Side-chain replacements in a nanobody designed against a Streptomyces DUF1036 protein

A loop leucine, approached by both CDR2 and CDR3 of the starting nanobody, was the landmark of the site on the target, a DUF1036 domain-containing protein from Streptomyces. The site also took in aromatic and methionine side chains on the strands, a run of glycines, and charged loop residues.

Target sequence: MLQYLNSCPFMVSVAIMRHTPNCPDGGDWTKEGWWNIPPGGSAIAYDGDLGAVYPWWCDYVMGGGVVWPGSGIYRYLTLRRFRWCEWTSSSDAFQANMYLFNVDGAADQTWNIVP

Starting nanobody (VHH) sequence: QVQLQESGGGLVQAGGSLRLSCAASERLDNNYIVGWFRQGPGKEREFAAAIVFVIDHAYYADSVKGRFTISRDNDKNTVYLQMNSLKPDDTAVYYCAAVELLFIDLPTEEDDYDYWGQGTQVTVSS

Backbone model:
């Protein structure tokens, strides 16, 4: 499972991008948001074996007036709730610099979001 | 407590331009969203535009997209609405509103916003 812990004193919001070959609206990835995590809380963004999906995942984290650093993986997201193929956009979309990470064959990954 | 004051309204000919200003009583930090709403004669108040400070991203209602531009000046605690190619249907009282972005969908409803200005009248003559 892909889990996020919020160690910030403020709410954080998480979007993810997961490998999904032949996504109906184009591309091979699905991006989805938002998991809104209260201070000291946690969320499970994907409840399955991560290594069985794909080695590489992306996320995007914002809260408290800041955006966590990305890896140069640019995708359009929306502040609405969404589940889109990787190249899908809308009139209210913004360009997000997503963070790329490797699960290294692990079934589980936990991220601790800190200030 | 945040207080908002609009200015820049007035009478303008169709096809003309106006720039509205929204001054905040204190500097708004990056977790704020500032929006503009408008209420035409006999109509309900409707969303026009908003700017999300943390990502510096503007969002527009379809009716104003391409004609209106929202921006901000951090040094002056001011948000601007540049209105170009004005039409008689743009005649309304324009309201500035603000809310903290906590964790939810992009706020496009008046009930989503916590702080409001008094409004400024824009009249577009044919």
């Amino acid at each position: 499972m892909l889990q996020y812990l919020n160690s910030c004193p403020f709410m954080v919001s998480v979007a993810i991008m997961r490998h999904t070959p032949n996504c109906p609206d184009g591309g091979d990835w699905t991006k989805e948001g938002w998991w809104n995590i209260p201070p000291g809380g946690s969320a499970i963004a994907y409840d399955g074996d991560l290594g069985a999906v794909y080695p590489w995942w992306c996320d995007y984290v914002m809260g408290g007036g800041v955006v966590w650093p990305g890896s140069g993986i640019y995708r359009y997201l929306t502040l609405r709730r969404f589940r889109w193929c990787e190249w899908t956009s809308s009139s209210d979309a913004f360009q997000a610099n997503m963070y790329l990470f490797n699960v290294d064959g692990a079934a589980d990954q936990t991220w601790n979001i800190v200030p | 407590q945040v207080q908002l004051q609009e200015s820049g309204g007035g009478l303008v000919q169709a096809g003309g331009s106006l720039r509205l200003s929204c001054a905040a009583s204190e500097r708004l930090d990056n977790n704020y969203i500032v929006g503009w709403f408008r209420q035409g004669p006999g109509k309900e108040r409707e969303f026009a535009a908003a700017i999300v400070f943390v990502i510096d991203h503007a969002y527009y209602a379809d009716s104003v997209k391409g004609r209106f531009t929202i921006s901000r000046d951090n040094d002056k605690n001011t948000v601007y609405l540049q209105m170009n190619s004005l039409k008689p249907d743009d005649t309304a009282v324009y309201y500035c509103a603000a809310v903290e972005l906590l964790f939810i969908d992009l706020p496009t409803e008046e009930d989503d916003y916590d702080y409001w200005g008094q409004g400024t009248q824009v009249t577009v003559s044919s």

All structures and changes in binding described here were predicted by computation, and none was observed in an experiment. Residues were numbered sequentially along each chain, without an antibody numbering scheme. Each step made one replacement in the template, meaning the best design up to that point, and was compared with it.

The first step, N30D, changed a CDR1 asparagine that rested against target Gly65. The variant underperformed the template in silico and was dropped. It could not be placed reliably on the target, but a charge may have been unwelcome beside the glycine loop, which had no positive side chain to pair with it.

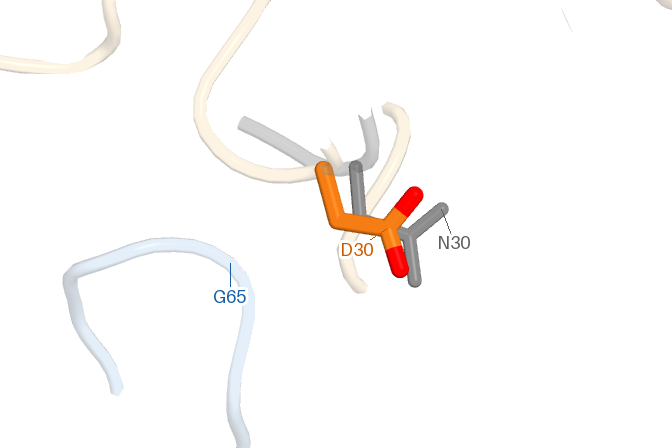
N30D beside target Gly65, with the old side chain in gray, the new one in orange and the target's residues in blue. Only one of the repeated predictions is pictured each time, with dashes for its possible hydrogen bonds; the text counts only contacts that most of the models share.

D105K replaced a CDR3 aspartate that only grazed target Leu79 and Arg80. In silico it underperformed, leaving the template unchanged. Its pose was uncertain, although repulsion between the lysine and Arg80 was a plausible cause.

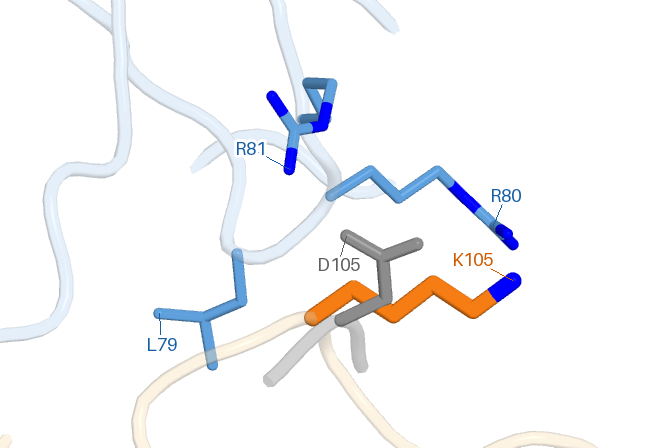
D105K overlaid on the template's pose, with target Leu79, Arg80 and Arg81.

D105Y exchanged the same aspartate, at the fringe of target Leu79 and Arg80, for tyrosine. This design outperformed the starting nanobody in silico and became the template. Tyr105 made only marginal contact with Leu79, so the contacts did not explain the gain. A neutral aromatic side chain may have suited the surroundings of the leucine better than either charge.

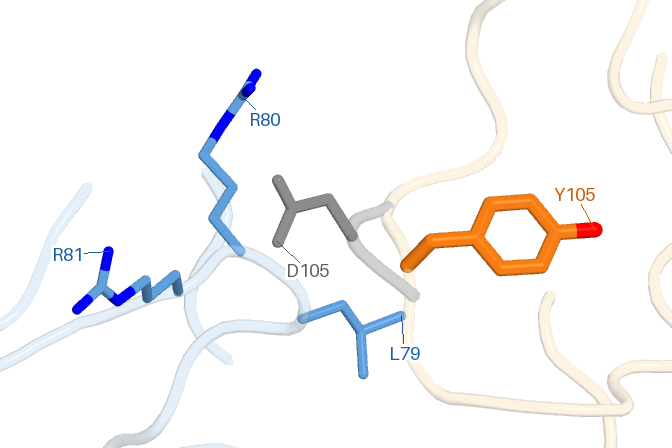
D105Y near target Leu79, Arg80 and Arg81.

I104S altered the CDR3 isoleucine that lay against target Ser13, Trp34, Met62 and Leu79. It underperformed in silico by a wide margin, and no dependable pose emerged. A small polar serine was probably a poor partner for this largely hydrophobic patch, where covering nonpolar surface would be expected to favor binding.

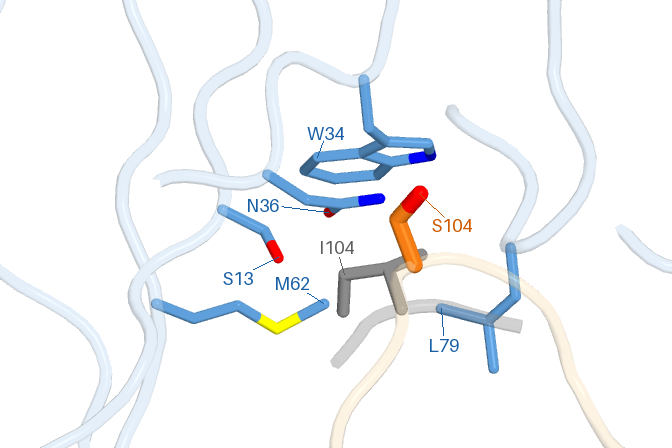
I104S overlaid on the template's pose, among target Ser13, Trp34, Asn36, Met62 and Leu79.

I104F put an aromatic ring in place of that isoleucine, within the same group of target residues. The variant heavily underperformed the template in silico, and its placement was unresolved. Hydrophobicity alone was apparently insufficient, and the ring may have been too bulky for the space bounded by Trp34, Met62 and Leu79.

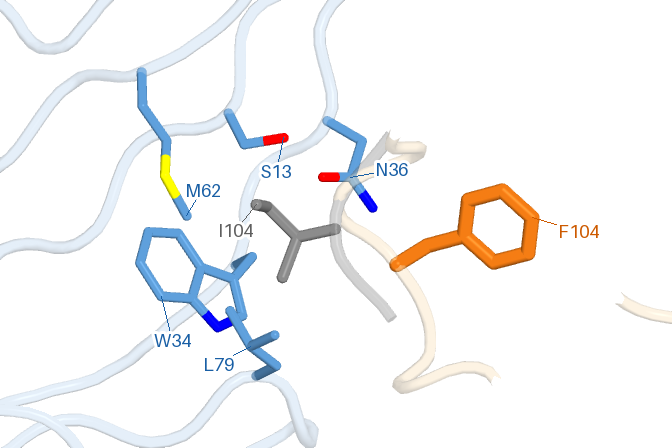
I104F overlaid on the template's pose, with target Ser13, Trp34, Asn36, Met62 and Leu79.

Further along CDR3, L106D replaced a leucine in contact with target Leu79, Arg80 and Asp92. The template outperformed this variant in silico. Asp106 formed a salt bridge with Arg80, and binder Pro107 came against Leu79. An exposed ion pair often yields little because both partners must give up water, and here it seemingly did not repay the loss of the leucine's broader packing.

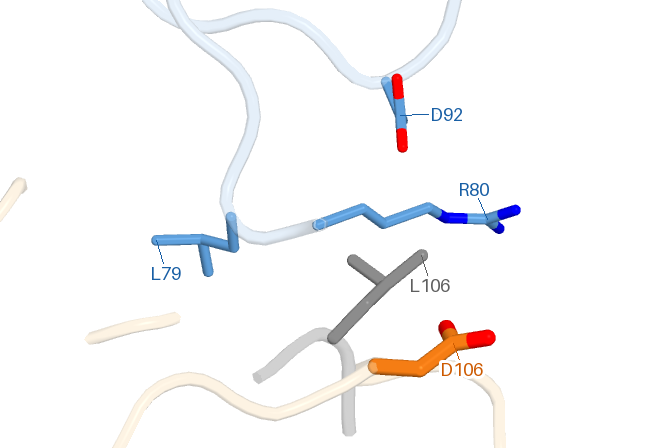
L106D with target Leu79, Arg80 and Asp92.

In CDR2, I55V shortened an isoleucine that touched both Leu79 and Phe94 of the target. In silico the replacement underperformed severely. No trustworthy pose was available to show why, but valine, one carbon smaller, may have been unable to span the two hydrophobic side chains.

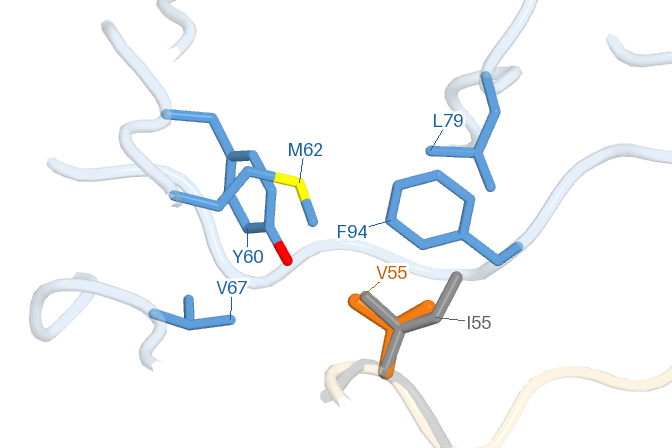
I55V facing target Tyr60, Met62, Val67, Leu79 and Phe94.

N30H placed histidine where binder Asn30 met target Gly65. It greatly underperformed the template in silico, and its contacts could not be assigned with confidence. Together with N30D, this suggested that the position suited a small neutral amide better than a charge or a larger ring.

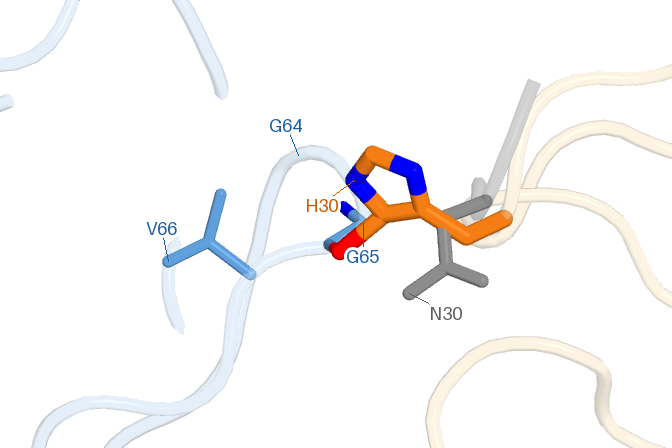
N30H beside target Gly64, Gly65 and Val66.

Y59R replaced a CDR2 tyrosine that leaned on target Leu79 and Asp92. The variant underperformed in silico by a large margin and gave no well-defined complex. Arginine could in principle have paired with Asp92, but losing the ring against Leu79 and bringing a positive charge near target Arg80 may have mattered more.

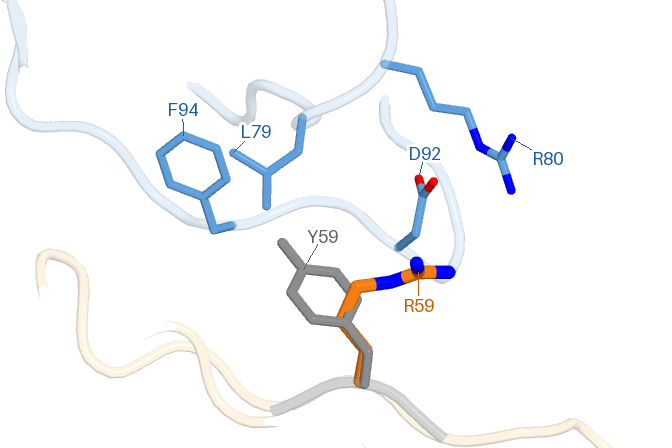
Y59R with target Leu79, Arg80, Asp92 and Phe94.

H57V changed a CDR2 histidine that hydrogen-bonded to the backbone of target Ala93 and lay against Phe94. In silico, valine underperformed histidine. The new pose was unreliable, but a valine side chain cannot form a hydrogen bond, which offered a likely reason.

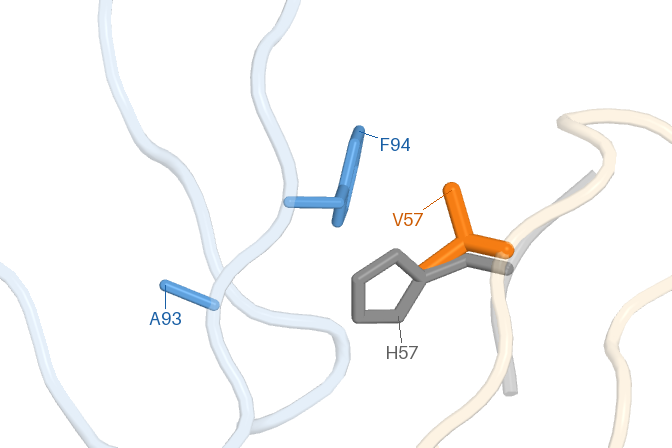
H57V next to target Ala93 and Phe94.

N31T replaced a CDR1 asparagine that contacted target Gly64 and Gly65 and hydrogen-bonded to the Gly65 backbone. The variant outperformed the template in silico, and N31T+D105Y was carried forward. Thr31 rested on Gly64 alone and lacked the hydrogen bond, so the contacts did not account for the improvement. Its branched side chain may have steadied CDR1 against the glycine loop.

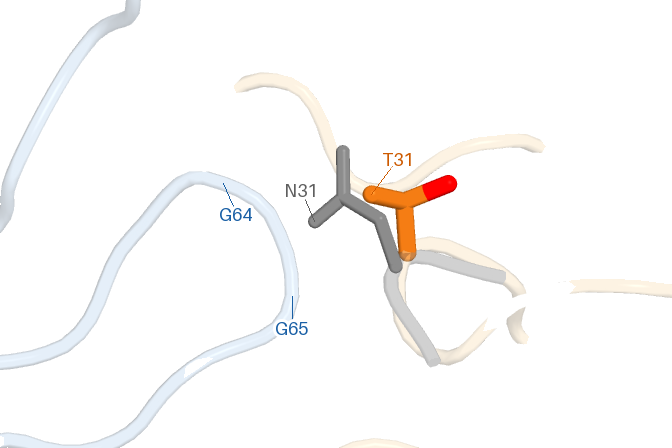
N31T beside target Gly64 and Gly65.

Y105D restored the original aspartate in place of the tyrosine that brushed target Leu79. The reversion underperformed in silico, and Tyr105 stayed. Asp105 touched Leu79 just as lightly. The predicted preference for tyrosine therefore held with either residue at binder position 31, still without a contact to explain it.

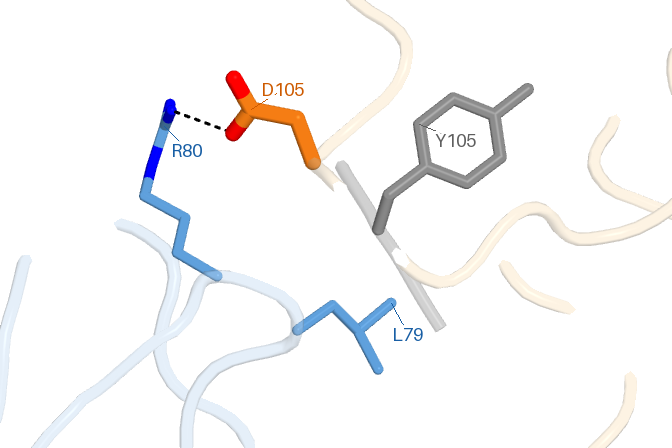
Y105D near target Leu79 and Arg80.

V54M lengthened a CDR2 residue that sat on target Gly65 and Val66. The variant roughly matched the template in silico, and Val54 was retained. Met54 kept both contacts and also reached target Met62 and Gly63. The added packing may have been offset by the cost of ordering a flexible side chain.

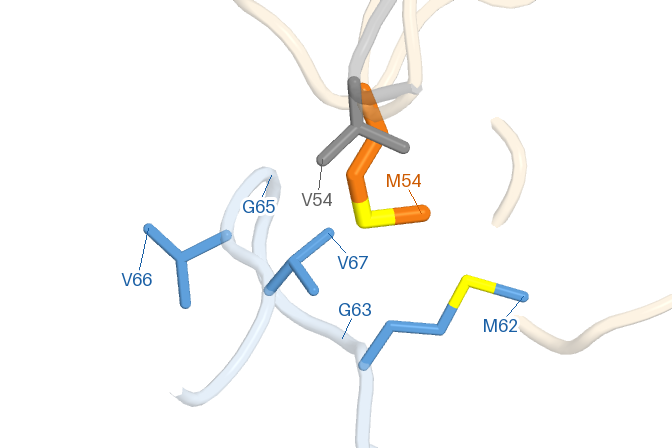
V54M with target Met62, Gly63, Gly65, Val66 and Val67.

H57M replaced binder His57, which in this template hydrogen-bonded to the backbone of target Asp92 and touched Ala93 and Phe94. It underperformed in silico. Met57 lay against target Leu79 and Phe94, and binder Ile55 gained contact with Leu79, but the hydrogen bond was gone. As with valine, a nonpolar side chain appeared unable to make up for a polar link to the target backbone.

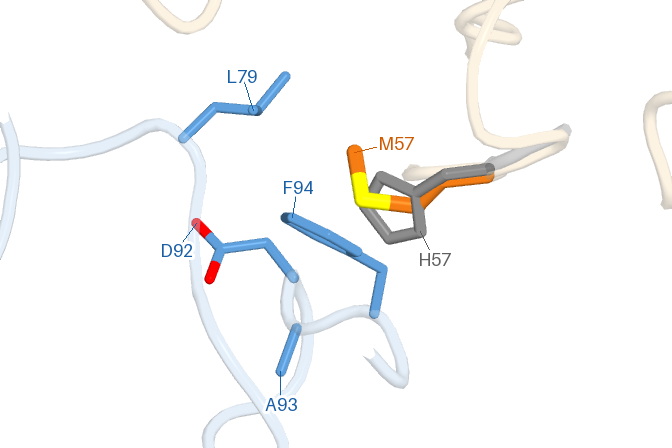
H57M among target Leu79, Asp92, Ala93 and Phe94.

I55M exchanged binder Ile55, whose partner in this template was target Phe94, for a longer, unbranched residue. In silico the template outperformed it. Met55 held on to Phe94 and added target Met62, which suggested that the shape and relative rigidity of isoleucine counted for more than extra reach.

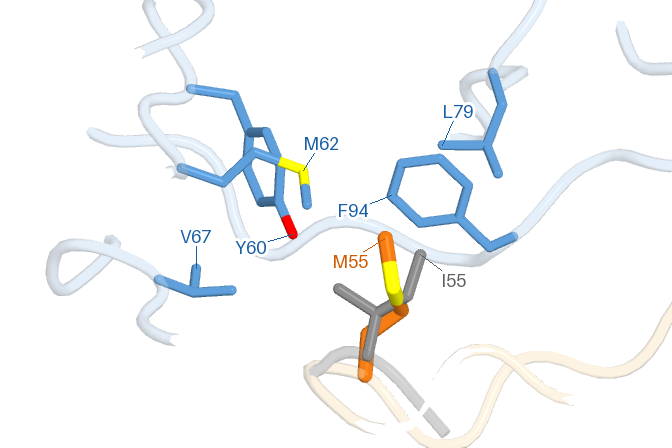
I55M facing target Tyr60, Met62, Val67, Leu79 and Phe94.

I55V was then made in the Thr31 template, trimming the isoleucine that rested on target Phe94. It underperformed in silico, though by less than it had against the earlier template. Val55 still met Phe94, so no lost partner explained the result. The smaller side chain presumably covered less of the hydrophobic surface.

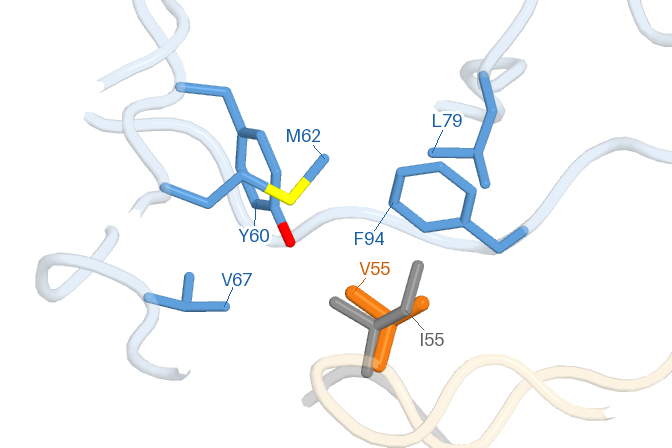
I55V in the Thr31 template, with target Tyr60, Met62, Val67, Leu79 and Phe94.

T31G removed the CDR1 side chain that lay on target Gly64. Glycine underperformed threonine in silico and was not kept. Gly31 merely skimmed target Gly65, and it probably both gave up packing and loosened the loop. Of the residues examined here, threonine seemed to offer the best balance of contact and restraint.

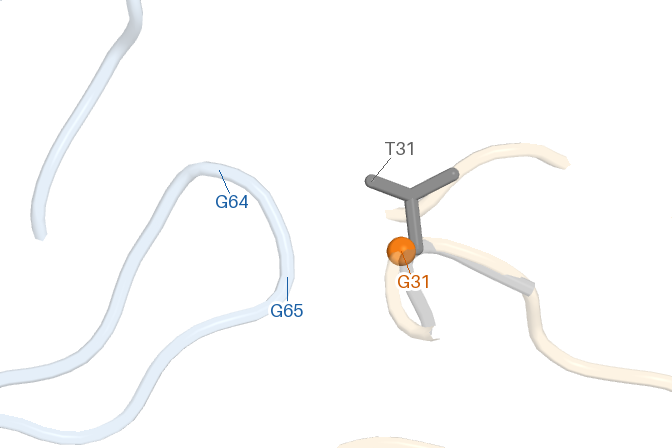
T31G beside target Gly64 and Gly65.

I104P introduced proline where binder Ile104 contacted target Ser13, Trp34, Met62 and Leu79. The variant outperformed the template in silico by a wide margin and replaced it. Pro104 kept the same partners while the interface shifted elsewhere. Binder Ile55 and Tyr59 came against Leu79, and the hydrogen bond from binder His57 moved from the backbone of target Asp92 to that of Ala93. Binder Leu106 lost its contact with Leu79, and the nanobody's framework Lys65 lost a hydrogen bond to target Ser91. Being less polar than serine and smaller than phenylalanine, proline probably fitted the patch as isoleucine had, while its ring may have fixed CDR3 in a shape that also seated CDR2 better.

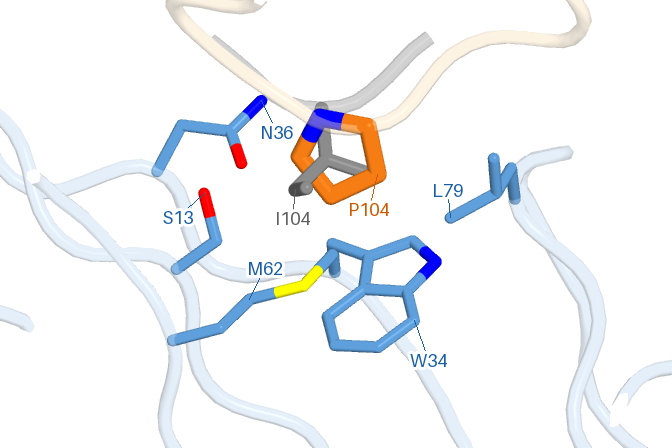
I104P among target Ser13, Trp34, Asn36, Met62 and Leu79.

The best design overall was N31T+I104P+D105Y. It far outperformed the starting nanobody in silico, and its interface was predicted with confidence.

Final nanobody sequence: QVQLQESGGGLVQAGGSLRLSCAASERLDNTYIVGWFRQGPGKEREFAAAIVFVIDHAYYADSVKGRFTISRDNDKNTVYLQMNSLKPDDTAVYYCAAVELLFPYLPTEEDDYDYWGQGTQVTVSS

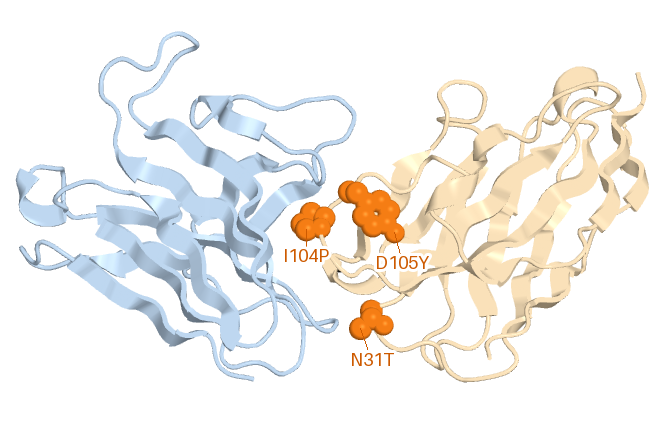
The whole final complex, with the target in pale blue, the nanobody in pale orange and the side chains of N31T+I104P+D105Y as orange spheres.

Taken together, the predictions favored a binder that surrounded target Leu79 with well-fitted hydrophobic groups. In the final model these came from binder Val52, Ile55, Tyr59 and Pro104, while Tyr105 formed a hydrogen bond from its own backbone to that of Leu79. Position 104, which also faced target Ser13, Trp34 and Met62, did best with a compact, rigid, nonpolar residue. Against target Phe94, the favored residues were isoleucine at binder position 55 and, at 57, a histidine able to bond to the target backbone. Binder Leu106 covered target Arg80 and Asp92, and binder Phe103, which was never varied, lay on target Met11. Along the target's glycine loop, the predictions preferred small neutral side chains, with asparagine at binder position 30 and threonine at 31, while position 54 accepted valine or methionine about equally.

The predictions disfavored the charged residues tried at binder positions 30, 59, 105 and 106, even where a salt bridge formed. They also argued against serine or phenylalanine at 104, histidine at 30, glycine at 31, valine or methionine at 55, and giving up the hydrogen-bonding side chain at 57. On this target, close shape fit appeared to do more for predicted binding than added charge or longer reach.